A lysine on one of the helices stood out in this site, a positive charge right beside a patch of hydrophobic side chains. The target was a Rap1a immunity protein domain-containing protein from Rhodobacterales, and the binder a nanobody of 112 residues. All complexes here were predicted, and effects on binding were read from those models, not measured.

Target sequence: MRKFTLLAALSLALTAGTADARKTYSGTEAAALRCAAILSVVPTAASKVGLISQKDVSLFHLMSGLILTKYVSGNERQKANAFKTVTQRYSSQEHVRDFQTKAKTCLRQFPI

Starting nanobody: EVQLVESGGGLVQAGGSLRLSCVASGITDSSFFQAWYRQPPGNERDWVATIIGALITYADSVKGRFTVSRDNAKNTLYLQMNSLEPEDTATYYCWDLLNFIWGQGTLVTVSS

Backbone model:
């Protein structure tokens, strides 16, 4: 039951929240956004080329979403926009390098 | 430079037990992101189990019979296999989900 509270708020935010869409993140929240991005983007790409199972991709996506929920402030539209921006800021090679060198530290810094 | 070495495979009768080991050598901090896969003779690779931090998940076909554990001091991943069935016959591979590498595999043969 509590797992849908944020999803219901997301539906309402999509209808009401255009004025609050831009939010700048710095410090710890920017680090959390980067962690969520590399934990989502790289496993998605790896799954498309058969390097990991769909179960593993789903686990990585869950971890990414939990980091966004627990450690990034703002409404769902603000988080989605920031996540997209962070994802687009880096090349594919930068994403892979950061995943391979930082994913463990991400989960230690942002326990879920 | 990073290598994964599986061991502990062999021939066992149905209903028996076997413990597989995977030792990681070289320079790695990827102890959080590992999996077991298996390849039955003449078939594609199947997912068996995944460990990410404290999270452990299993394929339905092995749940309740197989147990994953990890000894961080020895950098070793284990797969305890109980109540073995002939369909568990496969080459078992240890997988590093961070670097997308795998070992040479260890053959498990379960006779009826």
């Amino acid at each position: 039951m509590r797992k849908f509270t944020l999803l219901a708020a997301l539906s309402l935010a999509l209808t009401a929240g255009t004025a609050d869409a831009r939010k700048t993140y710095s410090g710890t929240e920017a680090a959390a956004l980067r962690c969520a991005a590399i934990l989502s983007v790289v496993p998605t790409a790896a799954s498309k080329v058969g390097l990991i199972s769909q179960k593993d991709v789903s686990l990585f996506h869950l971890m990414s979403g939990l980091i966004l929920t627990k450690y990034v402030s703002g409404n769902e539209r603000q988080k989605a926009n920031a996540f997209k921006t962070v994802t687009q800021r880096y090349s594919s090679q930068e994403h892979v390098r950061d995943f391979q060198t930082k994913a463990k530290t991400c989960l230690r810094q942002f326990p879920i | 430079e990073v290598q994964l070495v599986e061991s502990g495979g062999g021939l066992v009768q149905a209903g028996g037990s076997l413990r597989l080991s995977c030792v990681a050598s070289g320079i790695t901090d990827s102890s959080f992101f590992q999996a077991w896969y298996r390849q039955p003779p003449g078939n594609e690779r199947d997912w068996v189990a995944t460990i990410i931090g404290a999270l452990i998940t299993y394929a339905d076909s092995v749940k309740g019979r197989f147990t994953v554990s990890r000894d961080n001091a020895k950098n070793t991943l284990y797969l305890q296999m109980n109540s073995l069935e002939p369909e568990d016959t496969a080459t078992y591979y240890c997988w590093d989900l961070l670097n997308f590498i795998w070992g040479q595999g260890t053959l498990v043969t379960v006779s009826s």

Numbering runs sequentially along each chain, not by an antibody scheme. At the start, the binder's Asp29 formed a salt bridge with that lysine, the target's Lys104. The CDRs covered hydrophobic residues including the target's Leu59, Phe60 and Met63, while the binder's Tyr37 and Thr50 hydrogen-bonded to target Asp56. Each mutant was made from, and compared with, the best design so far, called the template.

## Mutant 1: position 97

Here p.Leu97Asn sharply lowered predicted binding. In CDR3, the binder's Leu97 had packed against the target's Ile52, Asp56 and Phe60; with asparagine, no reliable complex emerged. A polar amide was presumably a poor substitute for leucine's branched hydrocarbon against the isoleucine and the aromatic ring. The starting design remained the template.

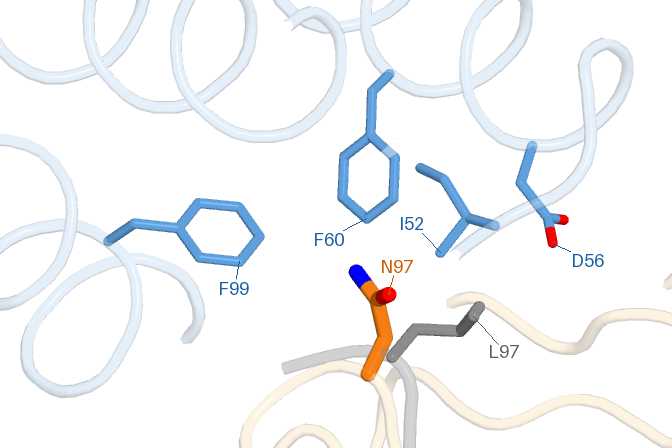
The p.Leu97Asn mutant laid onto the template's pose, with the old side chain gray, the new one orange, and target Ile52, Asp56, Phe60 and Phe99 blue. Dashes in these pictures mark polar contacts in a single prediction; the text goes by what most predictions agree on, which may be fewer bonds.

## Mutant 2: position 53

Modelled engagement of the target by the p.Gly53Gln variant intensified. The binder's Gly53, in CDR2, had made no consistent contact, whereas glutamine reached target Leu107, probably offering its methylene groups for packing. The binder's Leu98 also gained contact with target Lys104, although its Trp47 lost target Ser53. This mutant became the template.

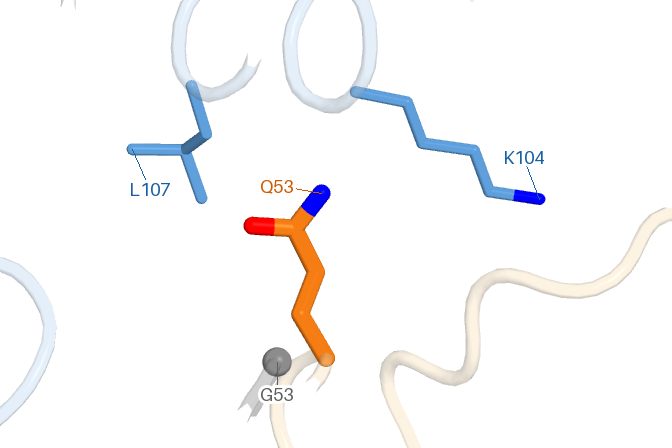
The p.Gly53Gln swap beside target Lys104 and Leu107.

## Mutant 3: position 97

For predicted binding to the target, p.Leu97Met was very harmful. The binder's leucine had rested on target Asp56 and Phe60, and methionine left the nanobody without a convincing placement. Since methionine is also hydrophobic, greasiness alone seemed insufficient; leucine's compact, branched shape probably mattered too. Leu97 stayed.

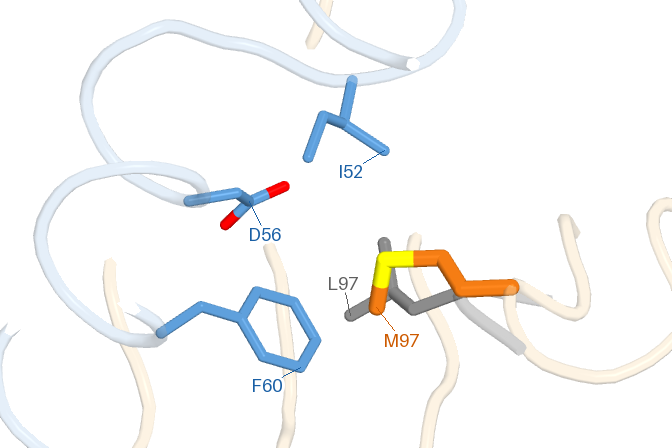
The p.Leu97Met swap with target Ile52, Asp56 and Phe60.

## Mutant 4: position 52

Under the p.Ile52Leu variant, modelled interaction with the target was favoured. This CDR2 residue kept target Met63 and exchanged Phe60 for Leu59 as the nanobody shifted. The binder's Phe33 moved off target Ala103, Lys104 and Leu107 onto Leu59 and Met63, while its Phe32 picked up Leu107. Moving the side-chain branch outward by one carbon apparently let CDR1 and CDR2 settle better on the hydrophobic patch. The swap was carried forward.

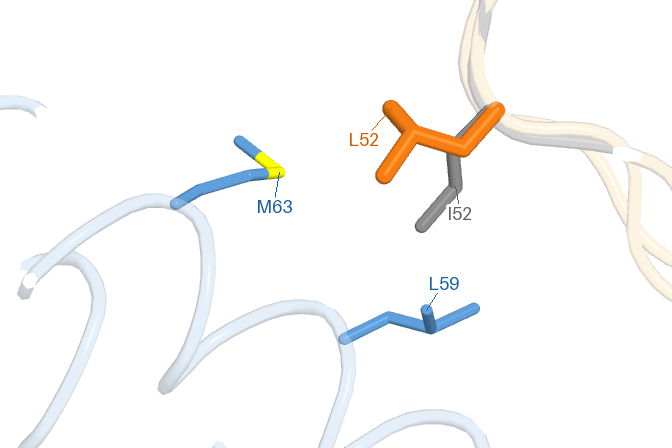
The p.Ile52Leu swap near target Leu59 and Met63, with the old binder laid onto the new pose.

## Mutant 5: position 29

Per the model, p.Asp29Ala probably lowered affinity for the target a great deal. By now the binder's Asp29, in CDR1, was paired with target Arg108 instead of Lys104. Alanine could form no salt bridge, and no dependable complex was found, suggesting that the charge pair helped anchor the loop. Aspartate was retained.

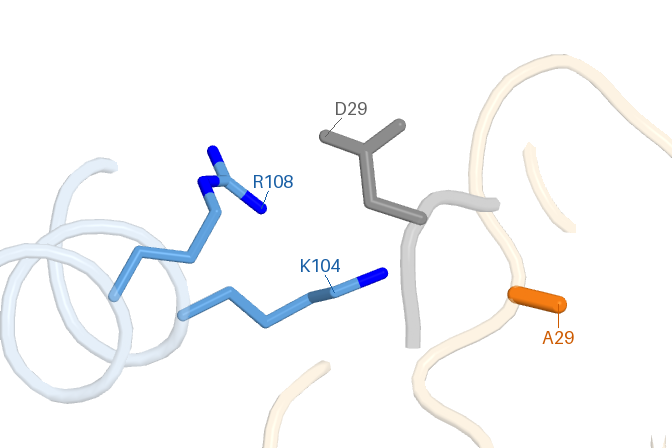
The p.Asp29Ala mutant laid onto the template's pose, near target Lys104 and Arg108.

## Mutant 6: position 33

Here p.Phe33Val greatly weakened predicted binding. The CDR1 ring had spanned the target's Leu59, Phe60 and Met63, and with valine the docking became uncertain. Valine is nonpolar but short, and most likely could not cover so broad a surface. The template kept Phe33.

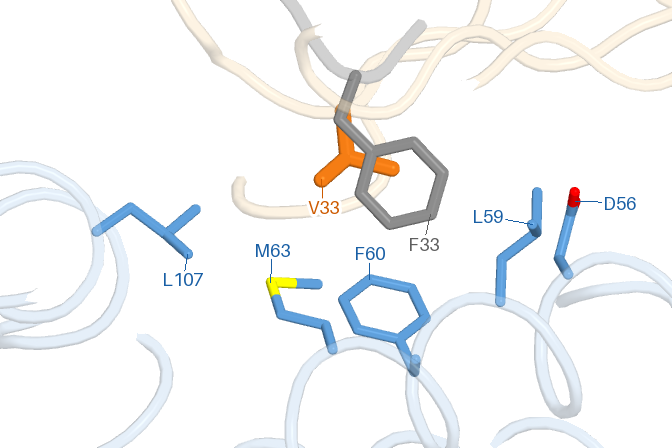
The p.Phe33Val swap among target Asp56, Leu59, Phe60, Met63 and Leu107.

## Mutant 7: position 98

Predicted engagement by the p.Leu98Arg variant waned steeply. The binder's Leu98, in CDR3, had lain against target Lys104 and Leu107; the arginine mutant found no credible binding mode. A long cation next to a lysine and a leucine plausibly brought both repulsion and a poor fit. The swap was dropped.

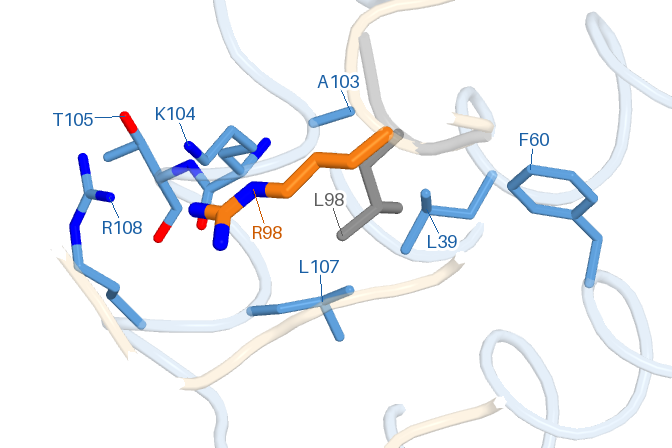
The p.Leu98Arg mutant laid onto the template's pose, with target residues including Phe60, Lys104, Leu107 and Arg108.

## Mutant 8: positions 52 and 57

For modelled binding, p.Leu52Ser/p.Thr57Asn was severely harmful. In CDR2, Leu52 had covered target Leu59 and Met63, and Thr57 had leaned on target Lys55. The mutant could not be placed with confidence. Stripping hydrophobic bulk from position 52 was a plausible cause, but the swaps were not tested apart. Neither was kept.

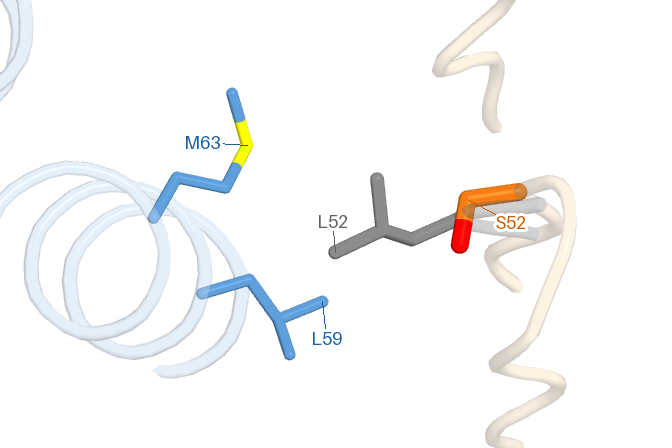
The p.Leu52Ser swap near target Leu59 and Met63, with the mutant laid onto the template's pose.

## Mutant 9: positions 57 and 99

Under the p.Thr57Phe/p.Asn99Asp variant, predicted interaction with the target was favoured. The binder's Phe57 kept threonine's contact with target Lys55 and extended onto Leu59. In CDR3, Asn99 had only grazed target Lys104, whereas aspartate packed against it and formed a salt bridge. Wider hydrophobic cover and a complementary charge both made chemical sense, though their shares could not be separated. Both entered the template.

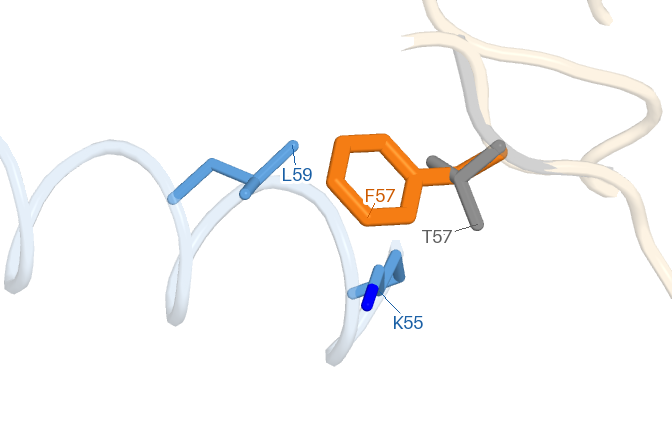
The p.Thr57Phe swap beside target Lys55 and Leu59.

## Mutant 10: position 96

Per the model, p.Asp96Thr probably cost much of the affinity for the target. The binder's Asp96, in CDR3, had also been salt-bridged to target Lys104, and neutral threonine gave no trustworthy complex. Asp99 was still present, so it apparently could not stand in for this carboxylate. Asp96 stayed.

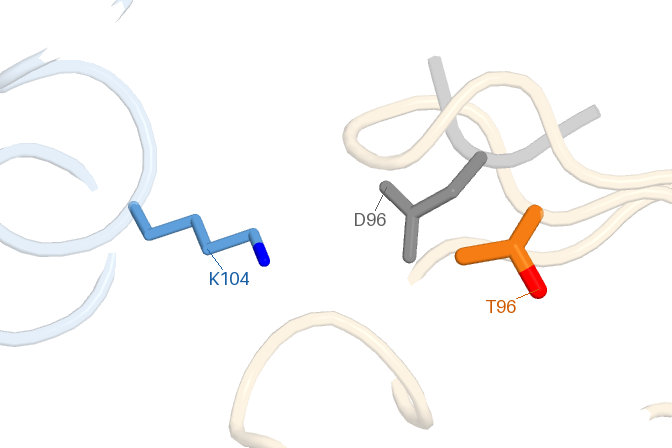
The p.Asp96Thr swap next to target Lys104.

## Mutant 11: positions 28 and 57

Here p.Thr28Trp/p.Phe57Val lowered predicted binding. In CDR1, Thr28 had hydrogen-bonded to target Lys104, while tryptophan made no lasting contact. The binder's Val57 still touched target Lys55 but no longer reached Leu59. The binder's Leu52 lost Leu59 too, and its Tyr37 left target Ile52, although its Ser31 gained target Leu107. Either the missing hydroxyl or the missing ring could have been responsible. The template stood.

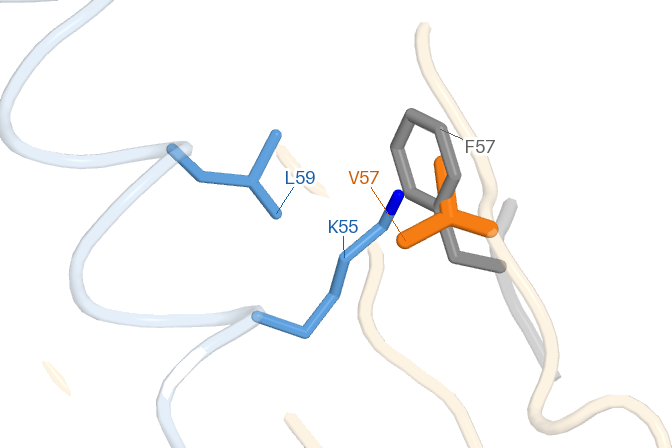
The p.Phe57Val swap with target Lys55 and Leu59.

## Mutant 12: position 97

Computed engagement by the p.Leu97Arg variant fell away markedly. Leucine's packing on target Asp56 and Phe60 gave way to an unresolved docking. Arginine might in principle have paired with that aspartate, but as with asparagine and methionine, the spot seemed to require leucine's shape. The swap was discarded.

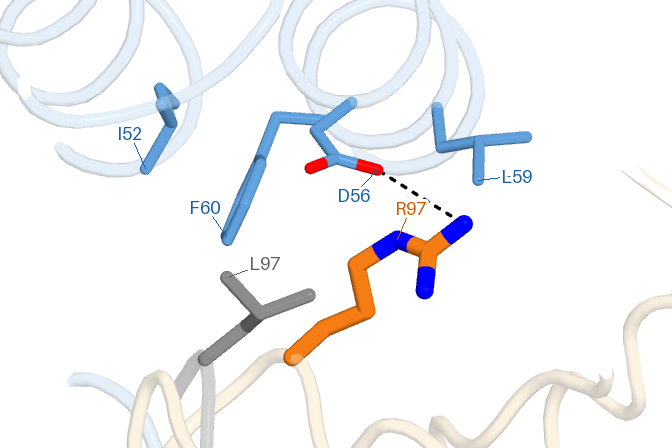
The p.Leu97Arg swap among target Ile52, Asp56, Leu59 and Phe60.

## Mutant 13: positions 97 and 100

For predicted binding, p.Leu97Pro/p.Phe100Arg was highly detrimental. The binder's Pro97 kept target Phe60 but lost Asp56. Its Phe100, in CDR3, had nestled among target Ala46, Leu51, Ile52 and Phe99, whereas arginine merely brushed Leu51 and Ile52. Framework Tyr37 and Arg45 lost hydrogen bonds to the backbone of target Ser53 and Gly50, and new CDR2 contacts with target Leu62 and Ile112 did not compensate. A charge in a hydrophobic hollow and a proline constraining the loop were both suspects. Neither went forward.

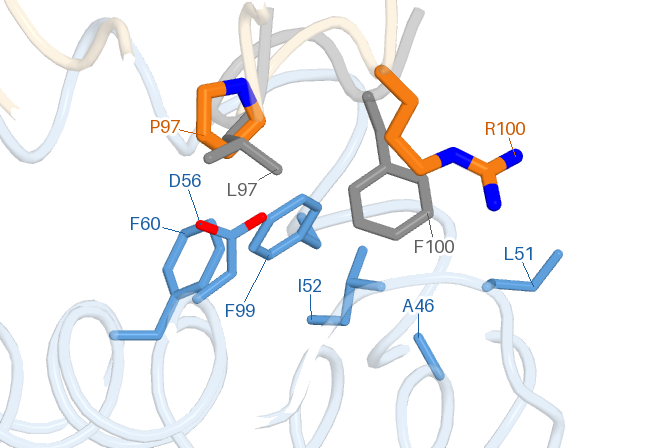
The p.Leu97Pro/p.Phe100Arg swaps with target Ala46, Leu51, Ile52, Asp56, Phe60 and Phe99.

## Mutant 14: position 50

Under the p.Thr50Val variant, modelled interaction with the target was disfavoured. Valine, nearly threonine's shape but without its hydroxyl, kept this CDR2 position on target Leu59 and lost the hydrogen bond and packing to Asp56. The nanobody shifted, and among other rearrangements its Phe33 slid from target Leu59 and Phe60 to Leu107. The hydroxyl probably helped hold the binder in register, and Thr50 was retained.

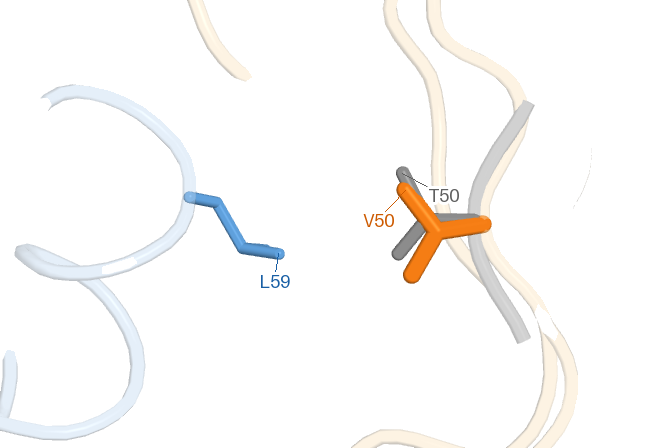
The p.Thr50Val swap near target Leu59, with the old binder laid onto the new pose.

## Mutant 15: positions 96 and 99

Per the model, p.Asp96Lys/p.Asp99Asn probably reduced affinity drastically. Both CDR3 aspartates had been paired with target Lys104, and without them no well-defined complex formed. Earlier templates had docked with Asn99, so suspicion fell mainly on Lys96, which set like charge against the target's lysine, though it was not tested alone. Both aspartates stayed.

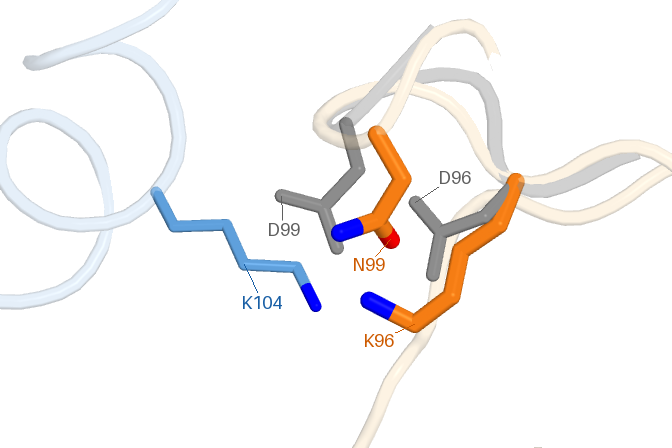
The p.Asp96Lys/p.Asp99Asn mutant laid onto the template's pose, beside target Lys104.

## Mutant 16: positions 32 and 52

Here p.Phe32Tyr/p.Leu52Phe kept predicted binding about steady. In CDR1, Tyr32 gave up phenylalanine's contact with target Leu107, while the binder's Phe52 covered target Leu59 and Met63 as leucine had. The binder's Phe33 gained target Asp56, but its Thr50 lost Leu59 and its Arg45 lost the bond to target Gly50. Position 52 seemed to accommodate a larger hydrophobe, although opposing effects could have cancelled. The template was unchanged.

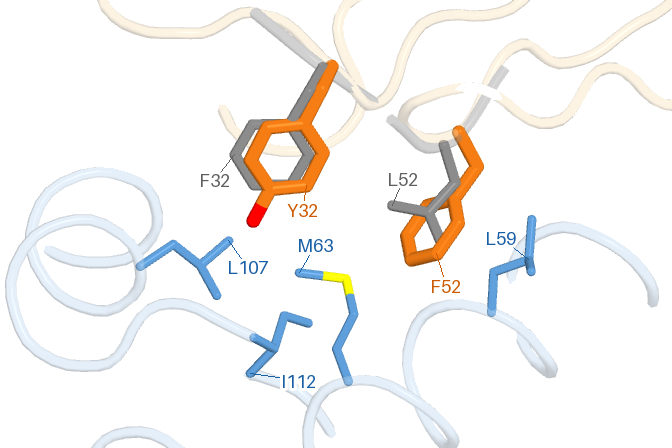
The p.Phe32Tyr/p.Leu52Phe swaps with target Leu59, Met63, Leu107 and Ile112.

## Mutant 17: position 98

Predicted engagement by the p.Leu98Ile variant dropped heavily. Isoleucine kept leucine's contacts with target Lys104 and Leu107 and added Phe60 and Ala103. Elsewhere, the binder's Tyr37, Thr50 and Phe57 lost packing on target Ile52, Asp56 and Lys55, respectively. Branching nearer the backbone may have disturbed the overall seating, but the contacts did not fully explain so large a loss. Leu98 stayed.

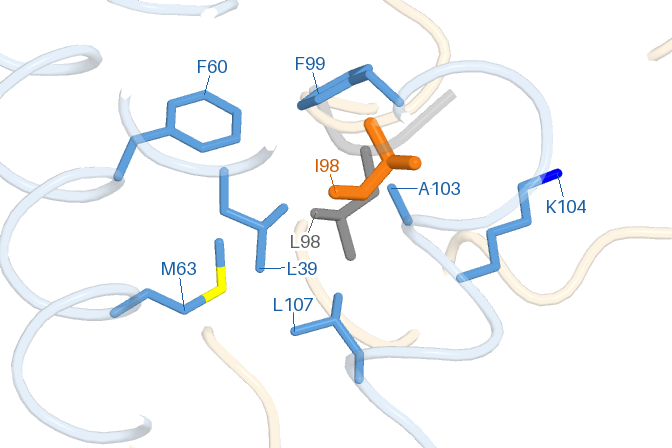
The p.Leu98Ile swap among target residues including Phe60, Ala103, Lys104 and Leu107.

## What this target wants

The best design was mutant 9, carrying p.Ile52Leu/p.Gly53Gln/p.Thr57Phe/p.Asn99Asp. It had a confidently modelled interface and was predicted to bind far better than the start, although the binder's Gln53 no longer showed a steady contact.

Final nanobody: EVQLVESGGGLVQAGGSLRLSCVASGITDSSFFQAWYRQPPGNERDWVATILQALIFYADSVKGRFTVSRDNAKNTLYLQMNSLEPEDTATYYCWDLLDFIWGQGTLVTVSS

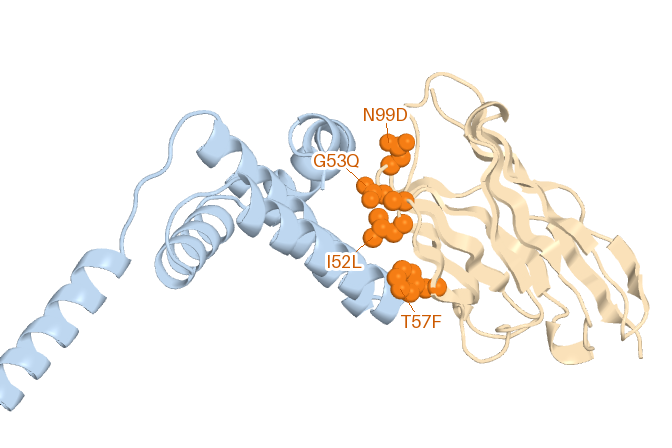
The whole final complex, with the target pale blue, the binder pale orange, and side chains that differ from the start as orange spheres.

The predictions favoured acidic side chains facing the target's basic residues: binder Asp29 against Arg108, and Asp96 against Lys104, joined there by Asp99 and the hydroxyl of Thr28. Across the target's Leu59, Phe60 and Met63, they favoured hydrophobic bulk, with a ring at binder position 33 and leucine, or perhaps phenylalanine, at 52. The binder's Phe57, reaching target Lys55 and Leu59, and its Phe100, in the hollow by target Leu51 and Ile52, belonged to the preferred design, though neither was varied alone.

Fit appeared strictest at binder positions 97 and 98, where leucine outdid every replacement tried, even hydrophobic ones. Target Asp56 was best served by hydrogen-bond donors, the binder's Thr50 and framework Tyr37, while framework Arg45 and Trp47 held the stretch from target Gly50 to Lys55. The models argued against removing the acids at 29 and 96 or the hydroxyl at 50, shrinking the ring at 33, and placing positive charge in CDR3.